# Designing a minibinder against an AA1-like domain-containing protein

The target was an AA1-like domain-containing protein from Dothideomycetes.

Target sequence: MHYLTFTALLLPALSFASPLTARQNPACTPTSYDITDYVYTETTDTANPDADSAHINFSFSSHFVVGAPVVDPAQGSVSCDANSSDGSGGSVPNENECSSGRRNFYFALRGPQERADFQLIHSWQCEGHEWMSSTPHRVDPLNCSDSTEGTVTTRTCTGGPDTFAPQNVRQICSTPTCP

Starting binder sequence: NPNLPLSEAQERFVALAAEQVKVYRAQDPGAPLDDLIDFVWEAVVLRLKDPPKFSLEEQDAAKARIRARVQ

Predicted starting complex, target first:
Amino acid sequence: MHYLTFTALLLPALSFASPLTARQNPACTPTSYDITDYVYTETTDTANPDADSAHINFSFSSHFVVGAPVVDPAQGSVSCDANSSDGSGGSVPNENECSSGRRNFYFALRGPQERADFQLIHSWQCEGHEWMSSTPHRVDPLNCSDSTEGTVTTRTCTGGPDTFAPQNVRQICSTPTCP
Amino acid sequence: NPNLPLSEAQERFVALAAEQVKVYRAQDPGAPLDDLIDFVWEAVVLRLKDPPKFSLEEQDAAKARIRARVQ
């Protein structure tokens, strides 16, 4: 038996980048975004400051015109969490992956973590091409309350629902850099 | 502080990102430059396999240098 190993093309997967000159299709752009159920929680302990912690939680959804030829897990609901790590002094990470994975949706802080000012990075496929948006958005107003038990104070801030437009919507190349 | 020292790897990334800003600007000449820089930061940096790390202060300095290269 001979080996017909024509892996046929033998071309590397990265030898062909999607052109940026592809015609724009308005159906490939989200019509709106939602942030819902925004909660910021901060716990401080004056007796044990190393135990300070913080959490950011919200849901994100994207919307397209009916019948849009998109592949986007965020058309459902994506949950986002950012949690301080032990020993961080209650600092959450600057960049946080959400439940649909970094290649679909993540967010970055644009300022102090309690301000709810985010850079929202959303990626989807439409008609076989990759697309990305980069949208600054602040959840405002926030409703905050404090509760103290002994040396421990918990601050809880809530906000939303917010509906807003995507920004910086562009087709991207299949490789990180475009030729 | 646009003069904040960046590592050699960070400077090579600044140069790469500046070239990518020019690519995206050619496709959208009317876009605000800061929007293109922010977009390229996300579309290039965060899709590289092993990108250089930037503190928030270093990120601001890097973006200022990208802006200077493409103006």
């Amino acid at each position: 038996m001979h080996y017909l190993t024509f892996t046929a093309l033998l071309l590397p997967a990265l030898s062909f980048a999607s052109p940026l000159t592809a015609r724009q299709n308005p159906a490939c752009t989200p019509t709106s975004y939602d942030i819902t159920d925004y909660v910021y929680t901060e716990t401080t302990d004056t007796a044990n400051p190393d135990a300070d912690s913080a959490h950011i939680n919200f849901s994100f959804s994207s919307h397209f015109v009916v019948g849009a030829p998109v592949v986007d897990p965020a058309q459902g609901s994506v949950s986002c969490d950012a949690n301080s790590s032990d020993g961080s002094g209650g600092s959450v990470p600057n960049e946080n992956e959400c439940s649909s994975g970094r290649r679909n949706f993540y967010f970055a802080l644009r300022g102090p973590q309690e301000r709810a000012d985010f850079q929202l990075i959303h990626s989807w496929q439409c008609e076989g091409h990759e697309w990305m948006s980069s949208t600054p958005h602040r959840v405002d107003p926030l409703n905050c309350s404090d509760s103290t038990e002994g040396t421990v104070t918990t601050r809880t801030c809530t906000g939303g629902p917010d509906t807003f437009a995507p920004q910086n919507v562009r087709q991207i190349c299949s490789t990180p850099t475009c030729p | 502080n646009p003069n904040l020292p960046l590592s050699e790897a960070q400077e090579r990334f600044v140069a790469l990102a500046a070239e990518q800003v020019k690519v995206y600007r050619a496709q959208d000449p009317g876009a605000p430059l800061d929007d293109l820089i922010d977009f390229v930061w996300e579309a290039v940096v965060l899709r590289l396999k092993d990108p250089p790390k930037f503190s928030l202060e270093e990120q601001d300095a890097a973006k200022a240098r990208i802006r200077a290269r493409v103006q």

All structures and binding changes described here were computed by a predictive model, and none was measured.

## Variant 1: Q20->Y

The binder's Q20, in helix 1, lay against target T177 and C178 and hydrogen-bonded to the C178 backbone. Swapping it for tyrosine caused a large predicted loss. The ring settled on target T175 and P176 without that bond, the binder shifted, and its L16 and Y24 lost their hold on the target's tail. Glutamine probably helped keep helix 1 in register, so the starting design remained the reference.

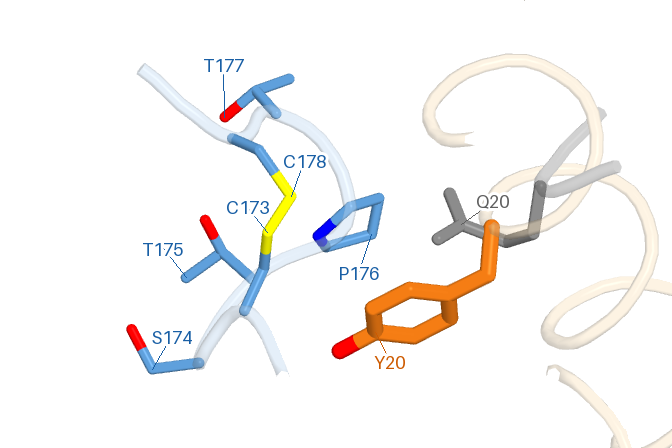
Q20->Y beside target C173 to C178, with the old side chain in gray, the new one in orange and target residues in blue. Here and below, any dashes link polar atoms that lie close in one sampled model; the description keeps to bonds found in a majority of the models.

## Variant 2: D35->Q

In helix 2, the binder's D35 only grazed target N168. With glutamine there, predicted binding was essentially unchanged, and the swap was not kept. Q35 hydrogen-bonded to target N168 and R170, but the binder's R47 came close to the like-charged target R103, which may have offset any benefit.

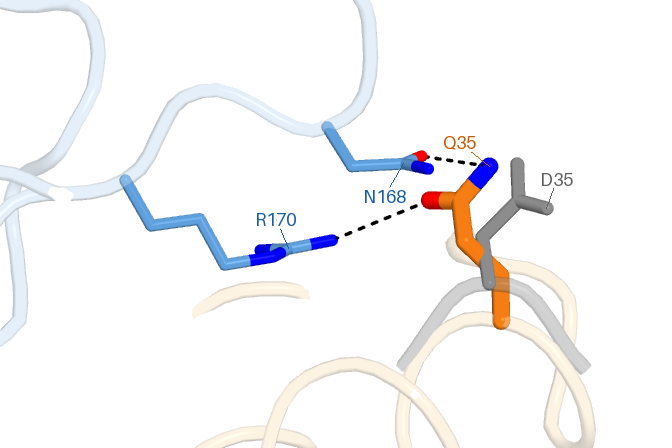
D35->Q with target N168 and R170.

## Variant 3: L36->W

The neighboring binder residue, L36, made marginal contact with target R170. Tryptophan was favored by the calculation, and this variant became the reference. W36 rested against target R170 and L20, while the binder's Y24 gained a hydrogen bond to the backbone of target C173. A broad indole is a good partner for arginine, and it probably covered surface that leucine could not reach.

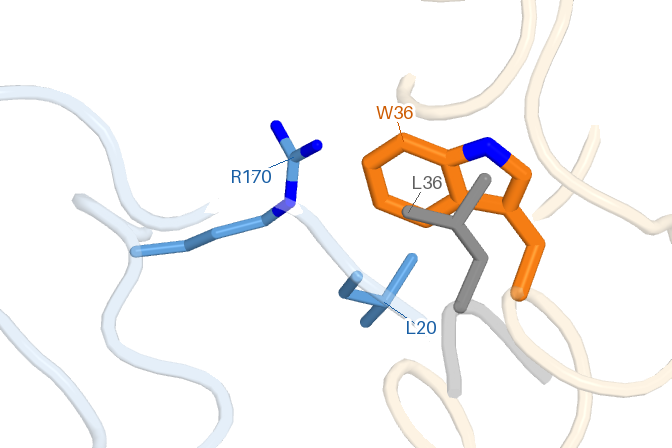
L36->W with target L20 and R170.

## Variant 4: E42->Q and L46->D

Both positions lay in helix 2. E42 contacted target I121 and M132, hydrogen-bonded to S134 and made a backbone-mediated bond with Y106, while L46 nestled among target R103, Y106, S123 and M132. The pair was strongly disfavored and was dropped. The model could no longer place the binder reliably. Burying aspartate in leucine's largely nonpolar site was a plausible cause, although the swaps could not be separated.

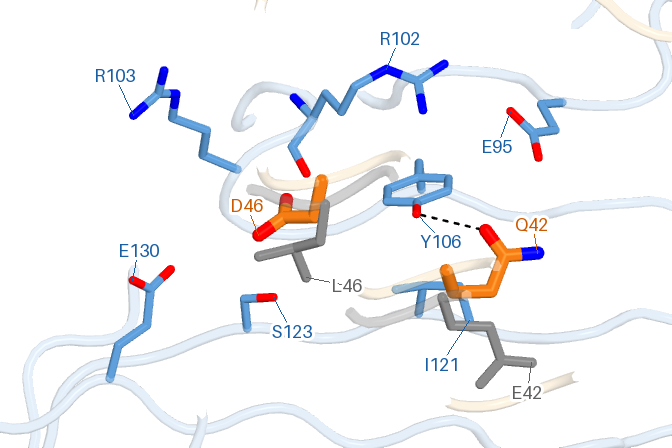
E42->Q and L46->D with target E95, R102, R103, Y106, I121, S123 and E130.

## Variant 5: F39->Y and V45->A

The binder's F39 sat against target L20, M132, R170 and I172. Farther along helix 2, V45 touched target Y106 and bonded through its backbone to R102. This variant was a much poorer predicted binder and was discarded. Y39 hydrogen-bonded to the backbones of target M132 and R170, but A45 scarcely reached R102 or Y106, and binder D35 and W36 left target L20. Either a poorly accommodated hydroxyl or the loss of valine's bulk could have been responsible.

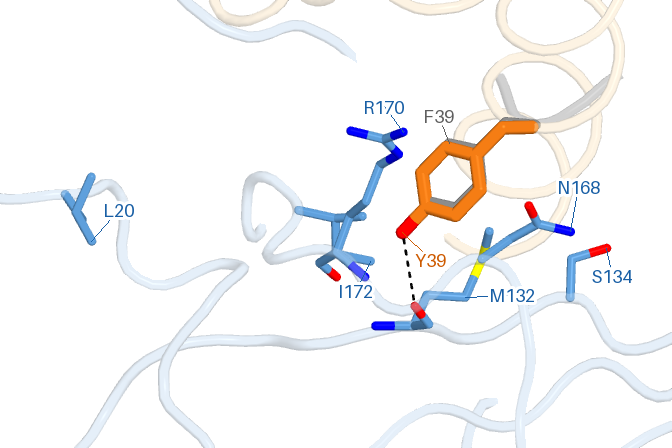
F39->Y with target L20, M132, S134, N168, R170 and I172.

## Variant 6: Q20->V

The binder's Q20 still held target T177 and C178, with its hydrogen bond to the C178 backbone. Valine sharply reduced predicted binding and was rejected. It merely brushed target P176, T177 and C178. Since both a larger and a smaller replacement had lost the bond, the site seemed to need glutamine's combination of reach and a polar tip.

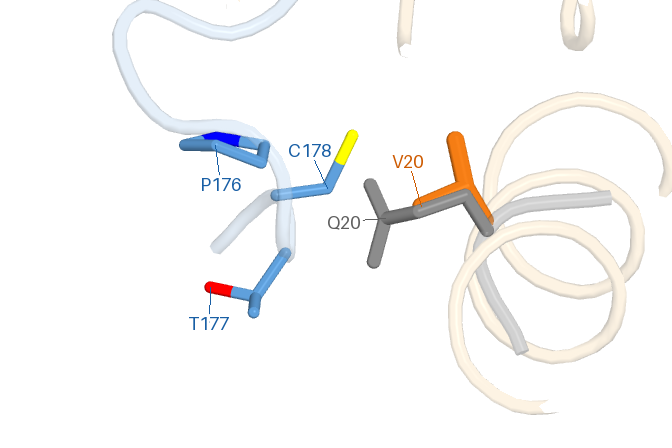
Q20->V with target P176, T177 and C178.

## Variant 7: L46->D and L48->I

The binder's L46 occupied the patch formed by target R103, Y106, S123 and M132. In the following loop, L48 touched target P176 and made a backbone hydrogen bond to R102. Together the swaps were predicted to be very harmful, and the reference stood. Again no dependable binding arrangement emerged. L46->D was common to both such results, making it the likelier culprit, though it was never tested alone.

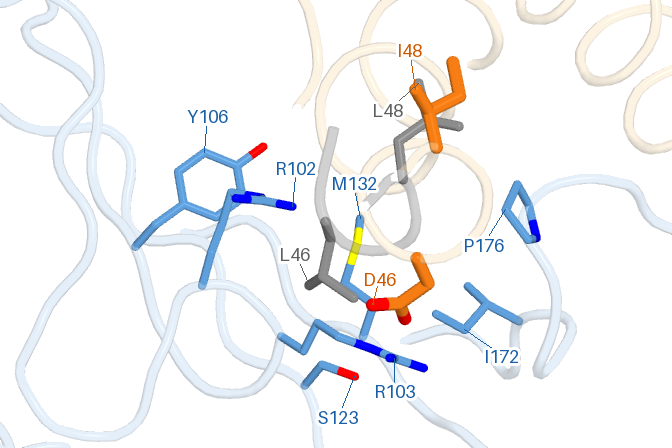
L46->D and L48->I, with the variant laid onto the reference's pose, near target R102, R103, Y106, S123, M132, I172 and P176.

## Variant 8: V45->K

The binder's V45 leaned on target Y106, with its backbone bonded to R102. Lysine gave a predicted loss and was not retained. K45 kept the backbone bond and formed a salt bridge with target E95, but gave up the Y106 contact. The binder's E42 also lost its bond to target S134 and approached the like-charged E95. In this setting, an ion pair apparently did not repay the disturbance around it.

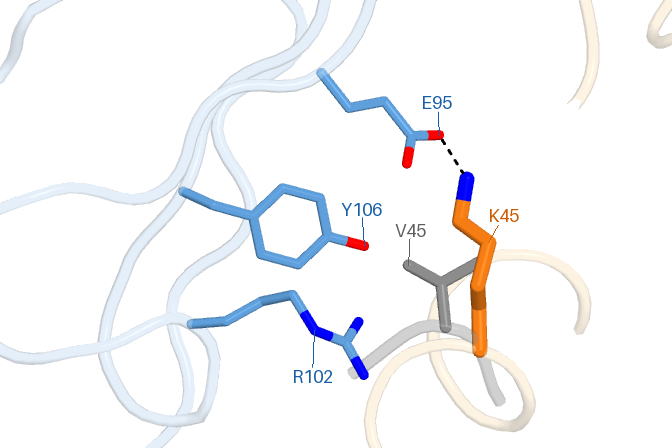
V45->K with target E95, R102 and Y106.

## Variant 9: W41->Y

W41, in the binder's helix 2, only skimmed target E95. Tyrosine improved predicted binding, giving a new reference that also carried W36. Y41 was just as peripheral, so its own contacts did not explain the gain. Elsewhere, binder Q59 in helix 3 acquired a hydrogen bond to target N94, while binder D35 and W36 released target L20. The smaller ring may have let the binder seat a little differently.

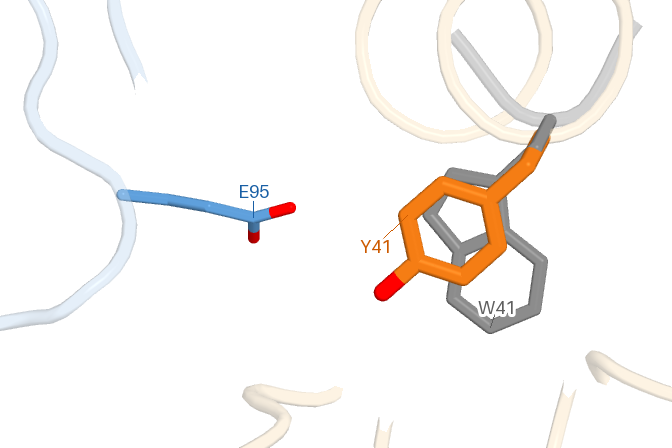
W41->Y with target E95.

## Variant 10: L16->V and V45->K

In helix 1, the binder's L16 rested on target T177, and V45 retained its contacts with target Y106 and R102. The calculation disfavored the combination, which was set aside. The shorter V16 hardly reached T177, and K45 again exchanged Y106 for a salt bridge with target E95. Both swaps weakened packing, and either could have contributed.

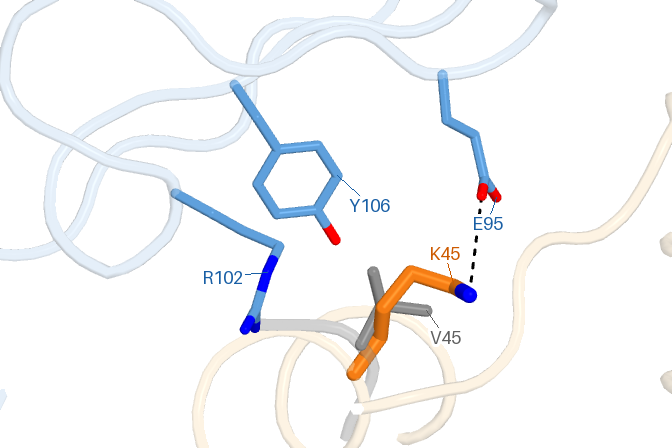
V45->K with target E95, R102 and Y106.

## Variant 11: Y24->F and Q59->N

The binder's Y24 touched target I172 and C178 and hydrogen-bonded to the C173 backbone, while Q59 bonded to target N94. A large predicted loss followed, leaving the reference in place. F24 kept only C178, N59 fell almost out of reach of N94, and the binder shifted. Removing a hydroxyl and shortening an amide had cost polar contacts on separate helices, but their shares of the effect were unknown.

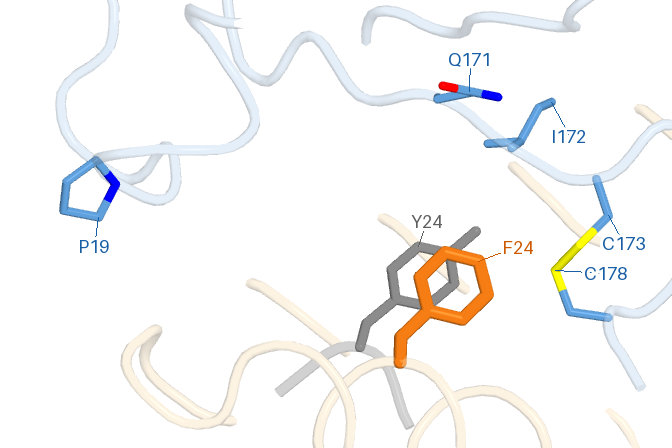
Y24->F with target P19, Q171, I172, C173 and C178.

## Variant 12: W36->I

The binder's W36 now had target R170 as its partner. Isoleucine made a far poorer predicted binder, so tryptophan stayed. Like the original leucine, I36 made little contact with R170. The bond from binder Y24 to target C173 also disappeared, as did the contacts of binder E42 and V45 with target Y106. This supported the idea that the site needed a broad ring more than hydrophobicity alone.

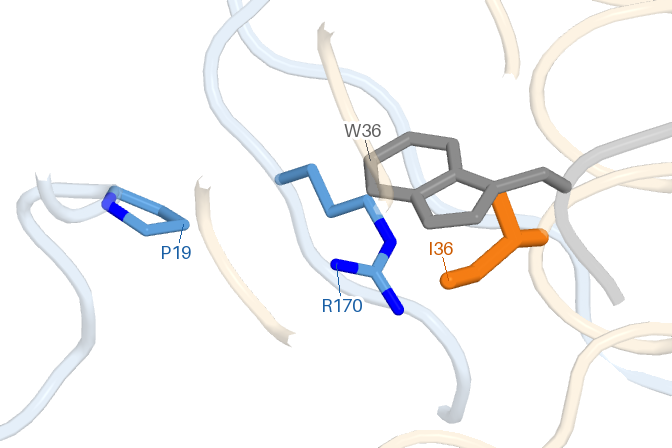
W36->I with target P19 and R170.

## Variant 13: P2->I

P2, in the binder's N-terminal loop, had no persistent contact with the target. Isoleucine was predicted to be harmless but no help, and was not adopted. It too stayed off the target, as might be expected of a position outside the interface.

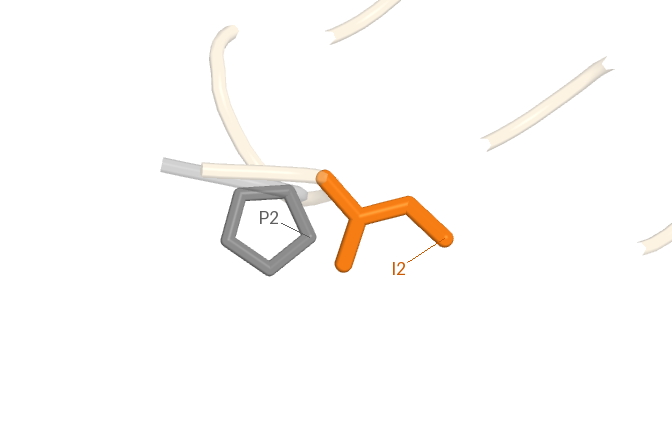
P2->I, with no target residue near enough to be drawn.

## Variant 14: R12->E and E42->G

The binder's R12, in helix 1, made no lasting target contact. E42 touched target I121, bonded to S134 and had its backbone-mediated bond with Y106. The pair produced a predicted gain and entered the reference. E12 remained away from the target, and G42 kept only the Y106 bond.

Nearby, binder D38 reached target Q119, F39 reached S134, and the L46 backbone bonded to R102, although the Y24 bond to C173 and the L46 contact with Y106 were lost. Removing glutamate may have let helix 2 settle closer to the target's strands, but a contribution from the charge reversal at position 12 could not be excluded.

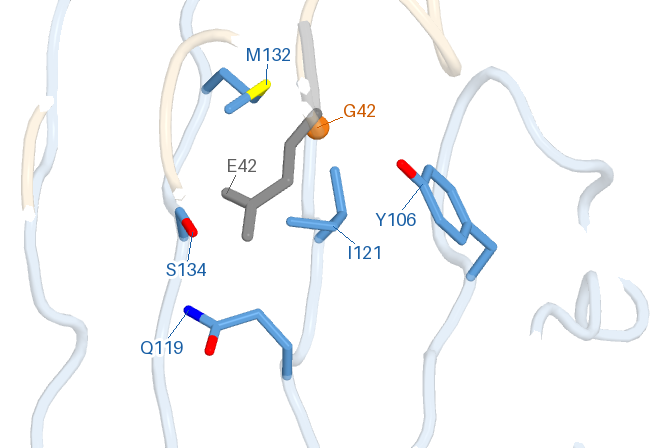
E42->G with target Y106, Q119, I121, M132 and S134.

## Variant 15: R25->K

R25, in the binder's helix 1, did not consistently touch the target. Lysine left predicted binding about the same and was not carried forward. It preserved the charge and likewise stayed clear of the interface. A new bond from binder R47 to the backbone of target C173 brought no evident benefit.

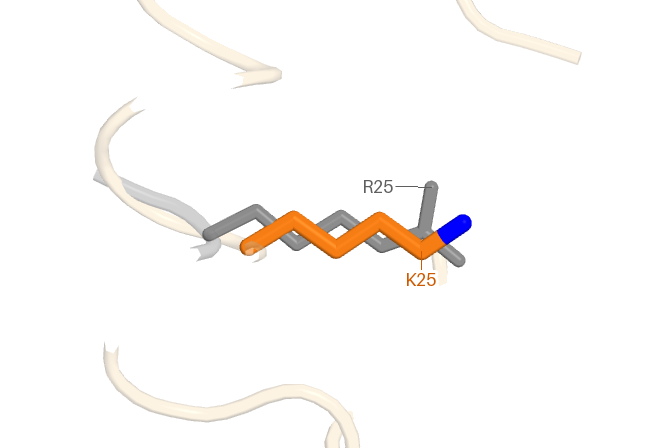
R25->K, with no target residue within drawing range.

## Variant 16: V45->K

In the reference containing G42, the binder's V45 still met target Y106 and bonded to R102 through its backbone. Lysine was neutral in the calculation, and valine was retained. This time K45 formed the salt bridge with target E95 while also keeping Y106, perhaps because glycine left more room. Preserving that packing could explain why the earlier penalty vanished, though the salt bridge still yielded no net gain.

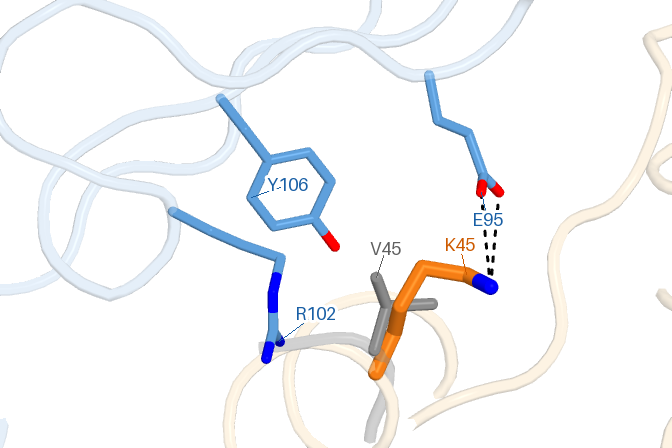
V45->K with target E95, R102 and Y106.

## What the predictions favored

The best design was variant 14, carrying R12->E, L36->W, W41->Y and E42->G. It was a far better predicted binder than the start, with a confidently modelled interface.

Final binder sequence: NPNLPLSEAQEEFVALAAEQVKVYRAQDPGAPLDDWIDFVYGAVVLRLKDPPKFSLEEQDAAKARIRARVQ

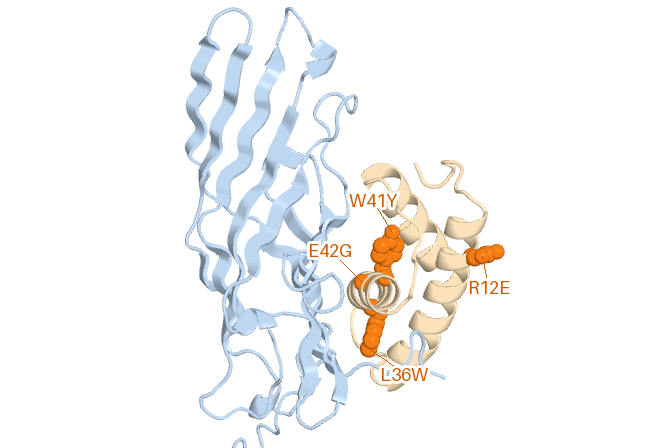
The final complex, with the target in pale blue, the binder in pale orange and side chains differing from the start as orange spheres.

The predictions favored a nonpolar center on helix 2, with binder F39, A43 and L46 around target M132, and V45 against target Y106. Target R170 was best served by a broad aromatic at binder position 36, alongside a salt bridge from D28. Tyrosine was preferred to tryptophan at binder position 41, and glycine at 42 fitted the best design, though it arrived together with E12.

Along the target's tail, the calculation favored glutamine at binder position 20, able to bond to the C178 backbone, flanked by L16 and Y24. Binder R47 also met this tail, while backbone groups at 45, 46 and 48 held target R102. In helix 3, L56 contacted target L109 and G111, and Q59 bonded to N94 and the L109 backbone.

The swaps to avoid, by these predictions, were tyrosine or valine at binder position 20, isoleucine at 36 and probably aspartate at 46. The pairs F39->Y with V45->A and Y24->F with Q59->N were also strongly disfavored. Extra polar contacts from positions 35 and 45 gave no predicted advantage, and a salt bridge was a poor exchange for packing against target Y106.